# Changing a minibinder against a DUF4873 domain-containing protein

The target was a DUF4873 domain-containing protein from Streptomycetaceae.

Target sequence: MDDIEDNQPTEAYIGPATVVTSSGFIPVEAELFIRPDPTGTTVLKTWSGHLEADTDVNLFAVATSPCTLRLPDGREGTFMPGAVTVGTGVIPVTGRGLAPFASE

Starting binder sequence: PSEAQRARMRELLLRHGQAMARGDVREADRLMREILDHAKETGSPMFRRMAERAGERHMAFRARMAAQ

The predicted pose of the binder on its target:
């Protein structure tokens, strides 16, 4: 039940972003974190967090697997949406591959 | 919220997670208060929800520390 975020986060992104879907673009505000791989020699990192869409944006367009997140600078990353929060607009994020906000 | 307000929230959330990851209860408590104060001062519903999520992580962290 506890948050698996015990690994020490090394980077975060708080800011605007866009979820790119087949039916259009969803403007969101992102709260994202990068955590290092505990093995230490590989630069594999995980990223996760939450996105928040505007008040009444419909979220069915992000109902299934993988979604694309685009930052204002054009960088993109892939994520798996989690169970939508009871309130509207909040989308939990499990990142796939490289975080689009990583400084590297 | 302004870019400065976002940058401060980012720093607070990052340091809070780091304190929890190393088991530093006093620092995690201090940062949690700062997160709550920043969200209230900013008046952003998004920051309030970020603070609430941080609070849930904080409560889980405190429960883990109390069980040790």
């Amino acid at each position: 039940m506890d948050d698996i975020e015990d690994n020490q986060p090394t980077e975060a992104y708080i800011g605007p972003a866009t979820v790119v879907t087949s039916s259009g673009f969803i403007p969101v505000e992102a709260e994202l974190f990068i955590r290092p791989d505990p093995t230490g020699t590989t630069v594999l990192k995980t990223w996760s967090g939450h996105l928040e869409a505007d008040t009444d944006v419909n979220l069915f367009a992000v109902a299934t697997s993988p979604c694309t997140l685009r930052l204002p600078d054009g960088r993109e990353g892939t994520f798996m949406p989690g169970a939508v929060t009871v309130g509207t607009g909040v989308i939990p994020v499990t990142g796939r591959g490289l975080a689009p906000f990583a400084s590297e | 919220p302004s870019e400065a307000q976002r940058a401060r929230m980012r720093e607070l959330l990052l340091r809070h997670g780091q304190a929890m990851a190393r088991g530093d209860v006093r620092e995690a408590d201090r940062l949690m208060r700062e997160i709550l104060d920043h969200a209230k001062e900013t008046g952003s519903p998004m920051f309030r929800r970020m603070a609430e999520r941080a609070g849930e992580r904080h409560m889980a962290f405190r429960a883990r520390m109390a069980a040790q």

All structures and outcomes described here were predicted by computation, not measured.

## Candidate 1: Q18→H/R53→N/R64→H

Binder Q18 lay against target Q8 and hydrogen-bonded to the backbone of P9. Binder R53 formed a salt bridge with target E31 and touched H50, while binder R64 had no stable partner. Changing all three was predicted to be severely damaging, and no reliable binding arrangement emerged. Losing the salt bridge may have contributed, although the three effects could not be separated.

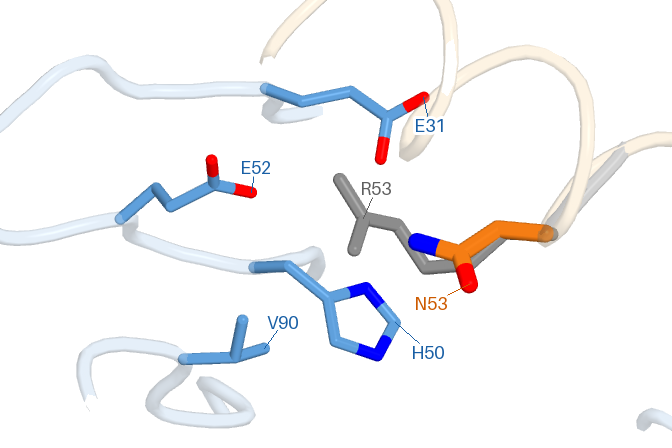
R53→N overlaid on the earlier design's pose, with the old side chain gray, the new one orange, and target E31, H50, E52 and V90 blue. Only one of the repeated predictions is pictured each time, with dashes for its possible hydrogen bonds; some don't hold up in repeat predictions, and the text doesn't count them.

## Candidate 2: E52→M

The binder's own E52, in helix 3, made no lasting contact with the target. Methionine was predicted to be tolerated, with no clear gain, so the starting design remained the baseline. The new side chain also found no partner, which probably explained why removing the charge mattered little.

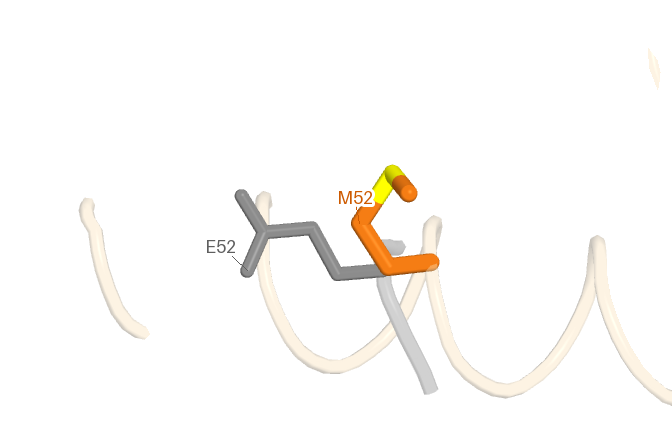
Binder E52→M, with no target residue close enough to draw.

## Candidate 3: A60→K

Binder A60, farther along helix 3, did not engage the target. The change to lysine was predicted to be advantageous, and this candidate became the baseline. K60 formed a salt bridge with target D3, suggesting that a long, positive side chain could reach an acidic stretch that alanine could not.

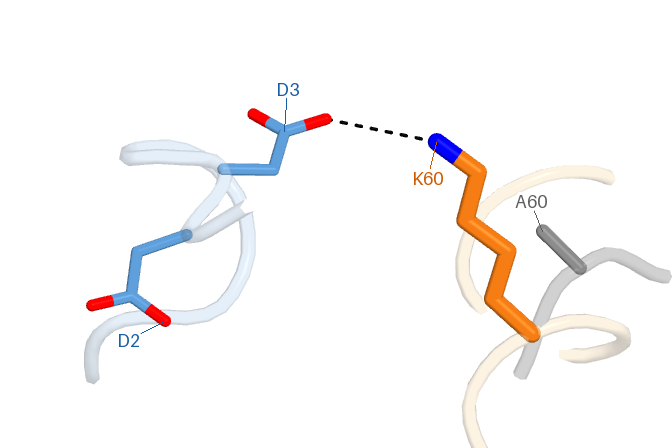
A60→K beside target D2 and D3.

## Candidate 4: Q18→H/M50→H/K60→A

Binder Q18 contacted target Q8 and P9, binder M50 rested on target I14 and E31, and binder K60 paired with target D3. The combination was predicted to be highly damaging. Neither H18 nor A60 held a contact, and the binder's new H50 only grazed target E29 and E52. Losing nonpolar packing together with polar interactions was a plausible cause.

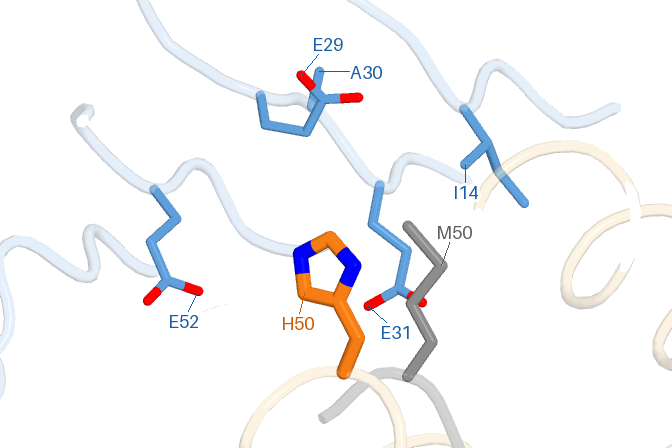
M50→H with target I14, E29, A30, E31 and E52.

## Candidate 5: R6→N/M50→E/R64→Y

Binder R6 touched target I14 and G15 and formed a salt bridge with E29. Binder M50 met target I14 and E31, and in this baseline binder R64 paired with target D6. These replacements were predicted to be severely damaging, and the binder could not be placed with confidence. Removing two positive charges and adding a negative one probably made it a poor match for the acidic surface.

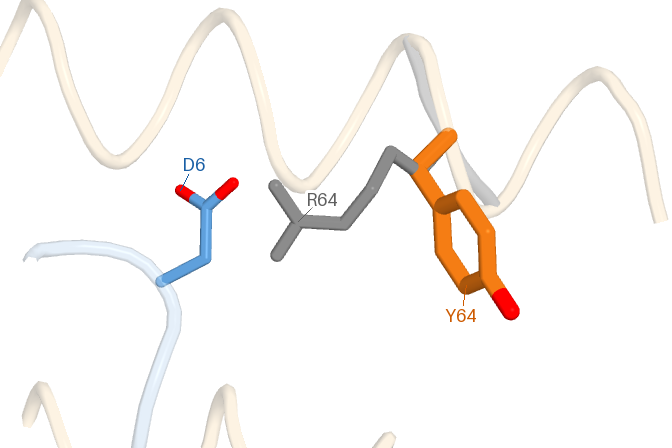
R64→Y near target D6, overlaid on the earlier design's pose.

## Candidate 6: D37→E

Binder D37 sat in helix 2 without a regular target contact. Lengthening it to glutamate was predicted to be neutral, and the change was not kept. E37 preserved the charge and likewise stayed out of the interface, presumably leaving the target's surroundings much the same.

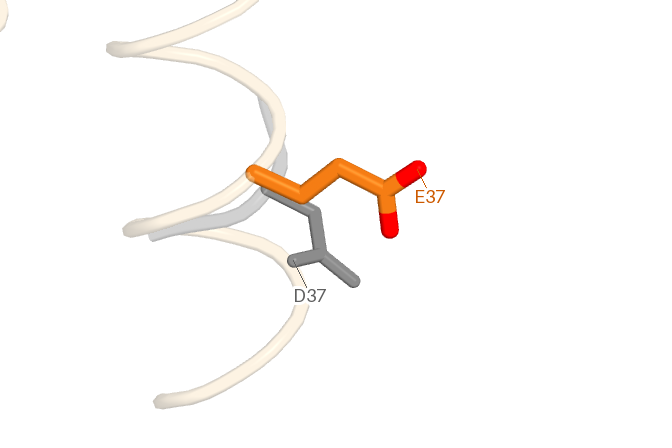
D37→E, with no target residue within drawing range.

## Candidate 7: G17→A/T42→S/A67→R

Binder G17 only brushed target Q8 and P9, while binder T42 and A67 had no stable contacts. Together the changes were predicted to be advantageous, and all three joined K60 in the baseline.

A17 packed against target P9, whereas S42 and R67 remained unengaged. Binder M20 gained contact with target Q8, but binder Q18 lost its hold on target Q8 and P9, and binder L14 also left P9. Alanine's added methyl group and greater helix preference may have helped, although no candidate isolated that change.

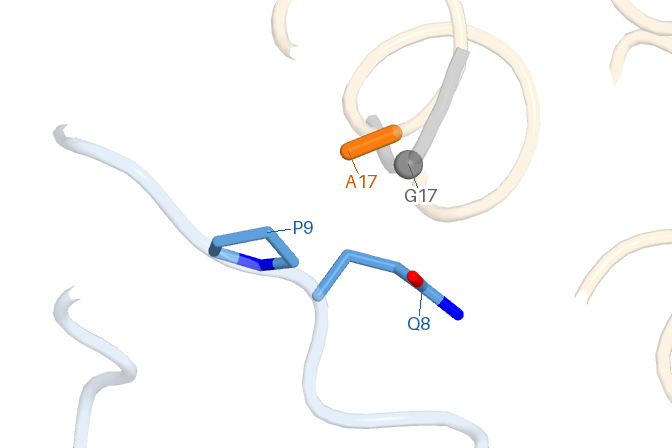
G17→A beside target Q8 and P9.

## Candidate 8: R26→G

In helix 2, binder R26 had no persistent target partner. Glycine was predicted to be tolerated but brought no improvement, so the baseline stood. G26 made no stable contact either, suggesting that the interface did not depend on this side chain.

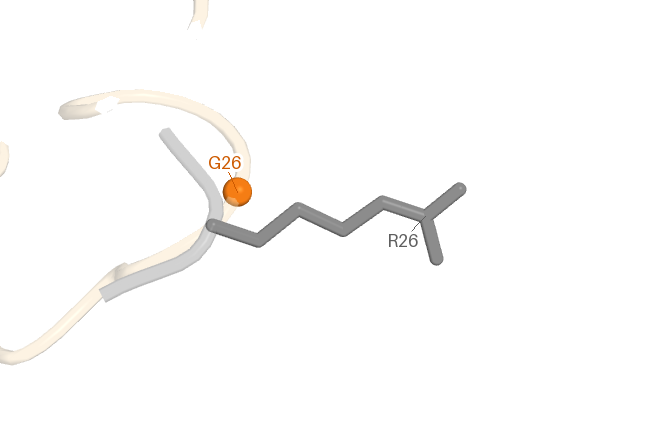
R26→G, with no target residue near enough to show.

## Candidate 9: R6→I

Binder R6 lay across target I14 and G15 and paired with E29. Isoleucine here was predicted to be damaging. I6 scarcely reached target E29, and the binder shifted: its R10 took over the salt bridge, while its L13 lost target F33. A shorter, uncharged side chain apparently could not replace arginine's combination of reach and charge.

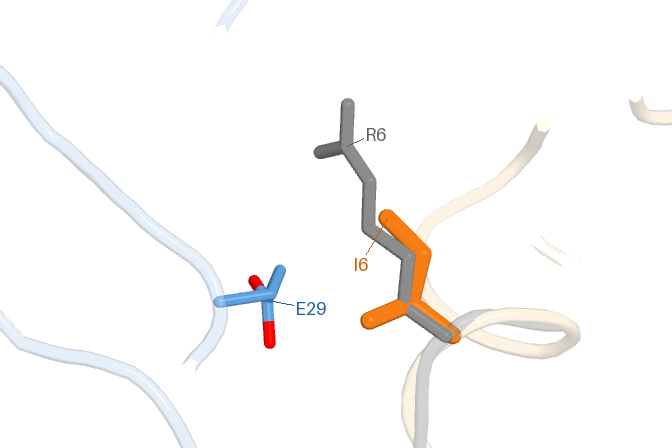
R6→I near target E29, with the old binder overlaid on the new pose.

## Candidate 10: L13→F/A21→V/R53→E

Binder L13 and A21 touched target F33 and Q8, respectively. Binder R53 paired with target E31 and, in this baseline, hydrogen-bonded to H50. The set was predicted to be strongly damaging.

In a shifted pose, F13 contacted target P9 and F33, V21 retained target Q8, and E53 formed a salt bridge with target R35. The charge reversal near target E31 was a likely liability, but the two larger nonpolar residues could also have contributed.

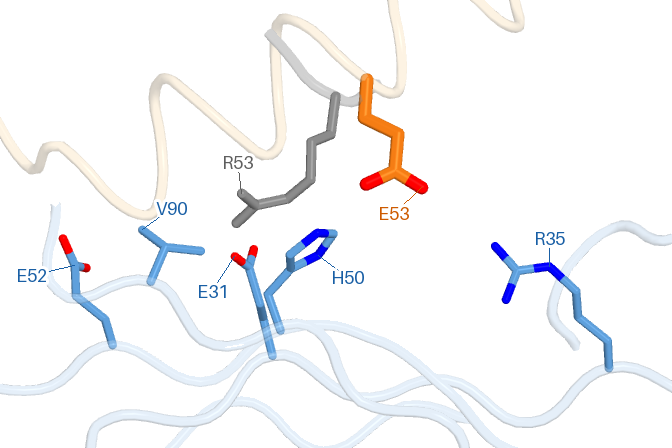
R53→E with target E31, R35, H50, E52 and V90.

## Candidate 11: R10→Q

Binder R10 rested against target A12 and I14 and hydrogen-bonded to the A12 backbone. Glutamine was predicted to be tolerated, though it was not carried forward. Q10 kept both packing partners and bonded to the I14 backbone instead. Packing and hydrogen bonding therefore seemed more important here than positive charge.

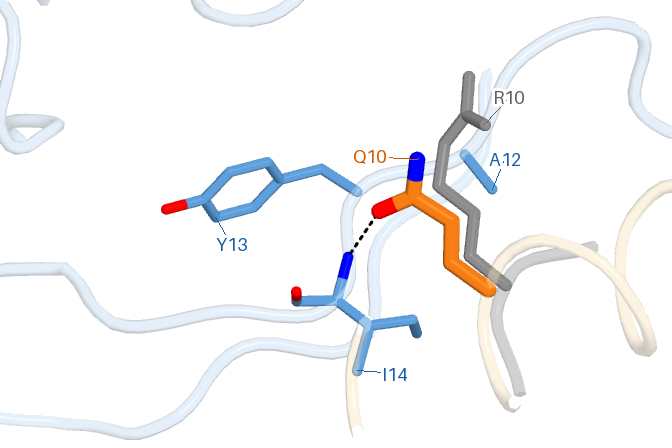
R10→Q alongside target A12, Y13 and I14.

## Candidate 12: R53→E

Binder R53, the partner of target E31 and H50, was now changed alone. Glutamate was predicted to be severely damaging, and no dependable pose was found. This single change was thus enough to disrupt the modelled interface, probably by turning attraction to target E31 into repulsion.

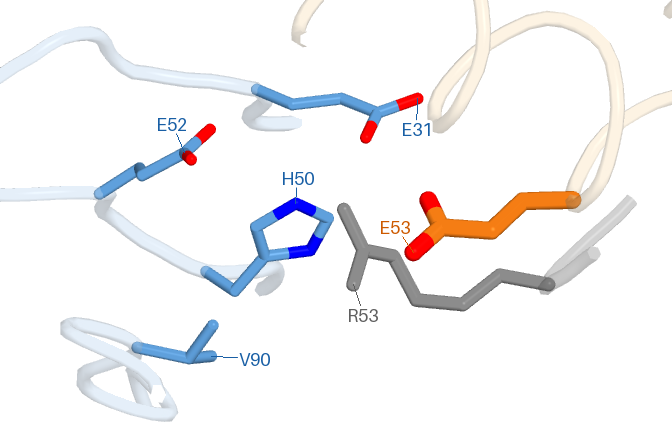
R53→E with target E31, H50, E52 and V90.

## Candidate 13: E11→R/A21→L/E52→I

Binder A21 touched target Q8, while the binder's E11 and E52 lacked stable contacts. The three changes were predicted to be neutral overall and were not retained.

L21 made a backbone hydrogen bond with target Q8 and lay against target P9, T10 and E11. The pose shifted, however, and binder R6 lost its packing against target I14 and G15. Gains and losses along helix 1 may have cancelled out.

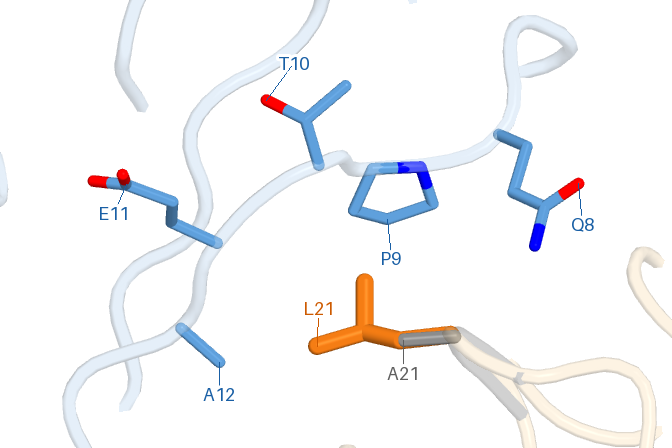
A21→L beside target Q8 through A12, with the old binder overlaid on the new pose.

## Candidate 14: R53→H

Binder R53 supplied a salt bridge to target E31 and a hydrogen bond to H50. Replacement by histidine was predicted to be damaging, though less so than by glutamate. The binder moved, and H53 touched target H50 and hydrogen-bonded to target E52. Shorter and mostly uncharged, histidine probably avoided repulsion but could not replace the salt bridge.

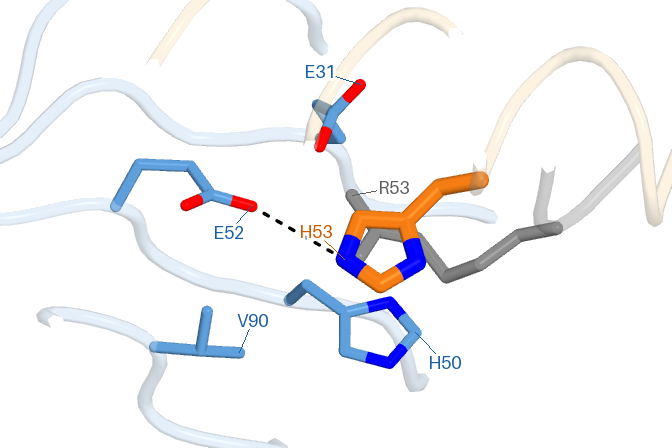
R53→H among target E31, H50, E52 and V90.

## Candidate 15: L13→I/M46→W/K60→N

Binder L13 touched target F33, and binder M46 lay against target E29 and E52. In this baseline, binder K60 paired with target E5. The combination was predicted to be damaging.

I13 retained F33, and W46 spread over target E29 to E31 and H50 to E52. However, N60 had no partner, and binder R49 lost its packing against target E52. The broader tryptophan contact may have failed to offset the lost K60 salt bridge, but the individual effects remained unresolved.

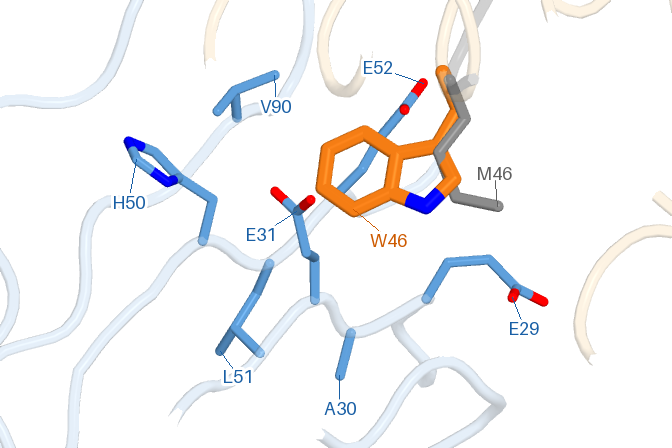
M46→W with target E29, A30, E31, H50, L51, E52 and V90.

## Candidate 16: R6→S/R10→N/R64→S

Binder R6 and R64 formed salt bridges with target E29 and D6, respectively, while binder R10 contacted target A12 and I14. Shortening all three was predicted to be highly damaging and left the binder's placement uncertain. The combined loss of reach and positive charge was the likely reason.

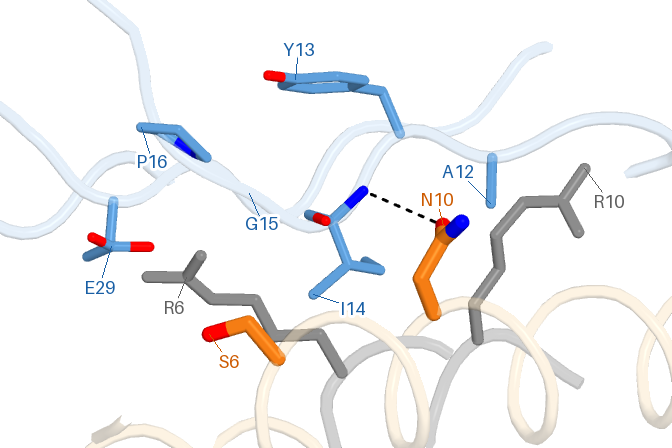
R10→N and R6→S near target A12 through P16 and E29.

## Candidate 17: M50→N

Binder M50 packed against target I14 and E31. Asparagine alone was predicted to be severely damaging. N50 made only glancing contact with those residues, binder M46 lost target E52, and binder R53 lost its hydrogen bond to target H50. Methionine's long, nonpolar side chain probably filled space that a short amide could not, supporting its neighbours as well.

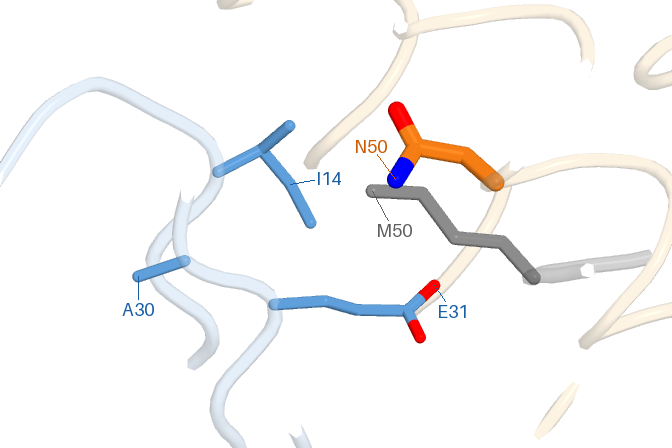
M50→N beside target I14, A30 and E31.

## Candidate 18: R10→Q/K60→M/R64→D

Binder R10 contacted target A12 and I14, while binder K60 and R64 formed salt bridges with target E5 and D6. These changes were predicted to be strongly damaging.

Q10 hydrogen-bonded to the backbones of target A12 and I14, but neither M60 nor D64 held a contact. Because R10→Q alone had been tolerated, the likelier cause was the loss of both salt bridges, with a negative charge introduced near the target's acidic stretch.

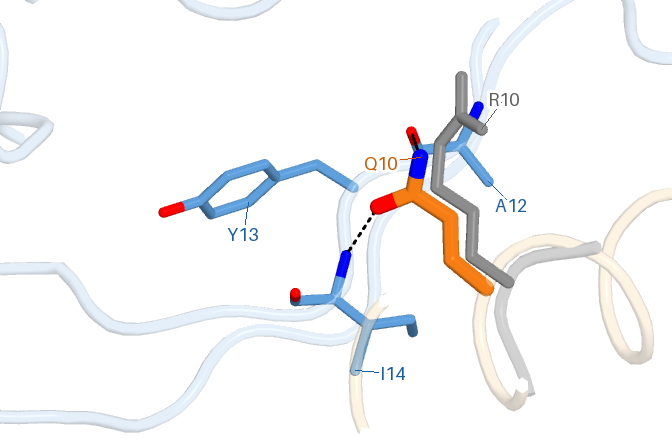
R10→Q with target A12, Y13 and I14.

## The resulting design: G17→A/T42→S/A60→K/A67→R

Candidate 7 was the best design overall. Its changes were predicted to be advantageous relative to the start, and its interface was modelled with confidence.

Final binder sequence: PSEAQRARMRELLLRHAQAMARGDVREADRLMREILDHAKESGSPMFRRMAERAGERHMKFRARMARQ

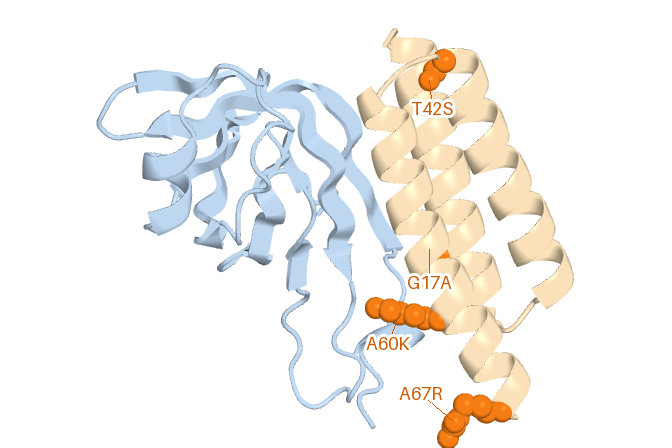
The whole final complex, with the target pale blue, the binder pale orange, and side chains that differ from the start as orange spheres.

## What the predictions favored

The predictions favored long, positive side chains on helices 1 and 3 facing the target's acidic residues. Single changes supported binder R53, paired with target E31, and binder R6, paired with target E29. Lysine at binder position 60 added a salt bridge to target D3 or E5. Binder R49 and R64 paired with target E52 and D6, although neither was tested alone.

Between these charges, the favored design had nonpolar packing, most clearly from binder M50 against target I14 and E31. Binder L13 covered target F33, and binder A17 met target P9, though their separate contributions were unknown. Binder position 10 accepted either arginine or glutamine as a hydrogen-bond donor to the target backbone.

The changes to avoid were glutamate or histidine at binder position 53, a short polar residue at 50, a shorter uncharged residue at 6, and the joint removal of positive charge at 60 and 64. Candidates with broader contacts at 21 or 46 brought no predicted gain, suggesting that matching the target's charge and preserving the existing packing mattered more than simply touching more residues.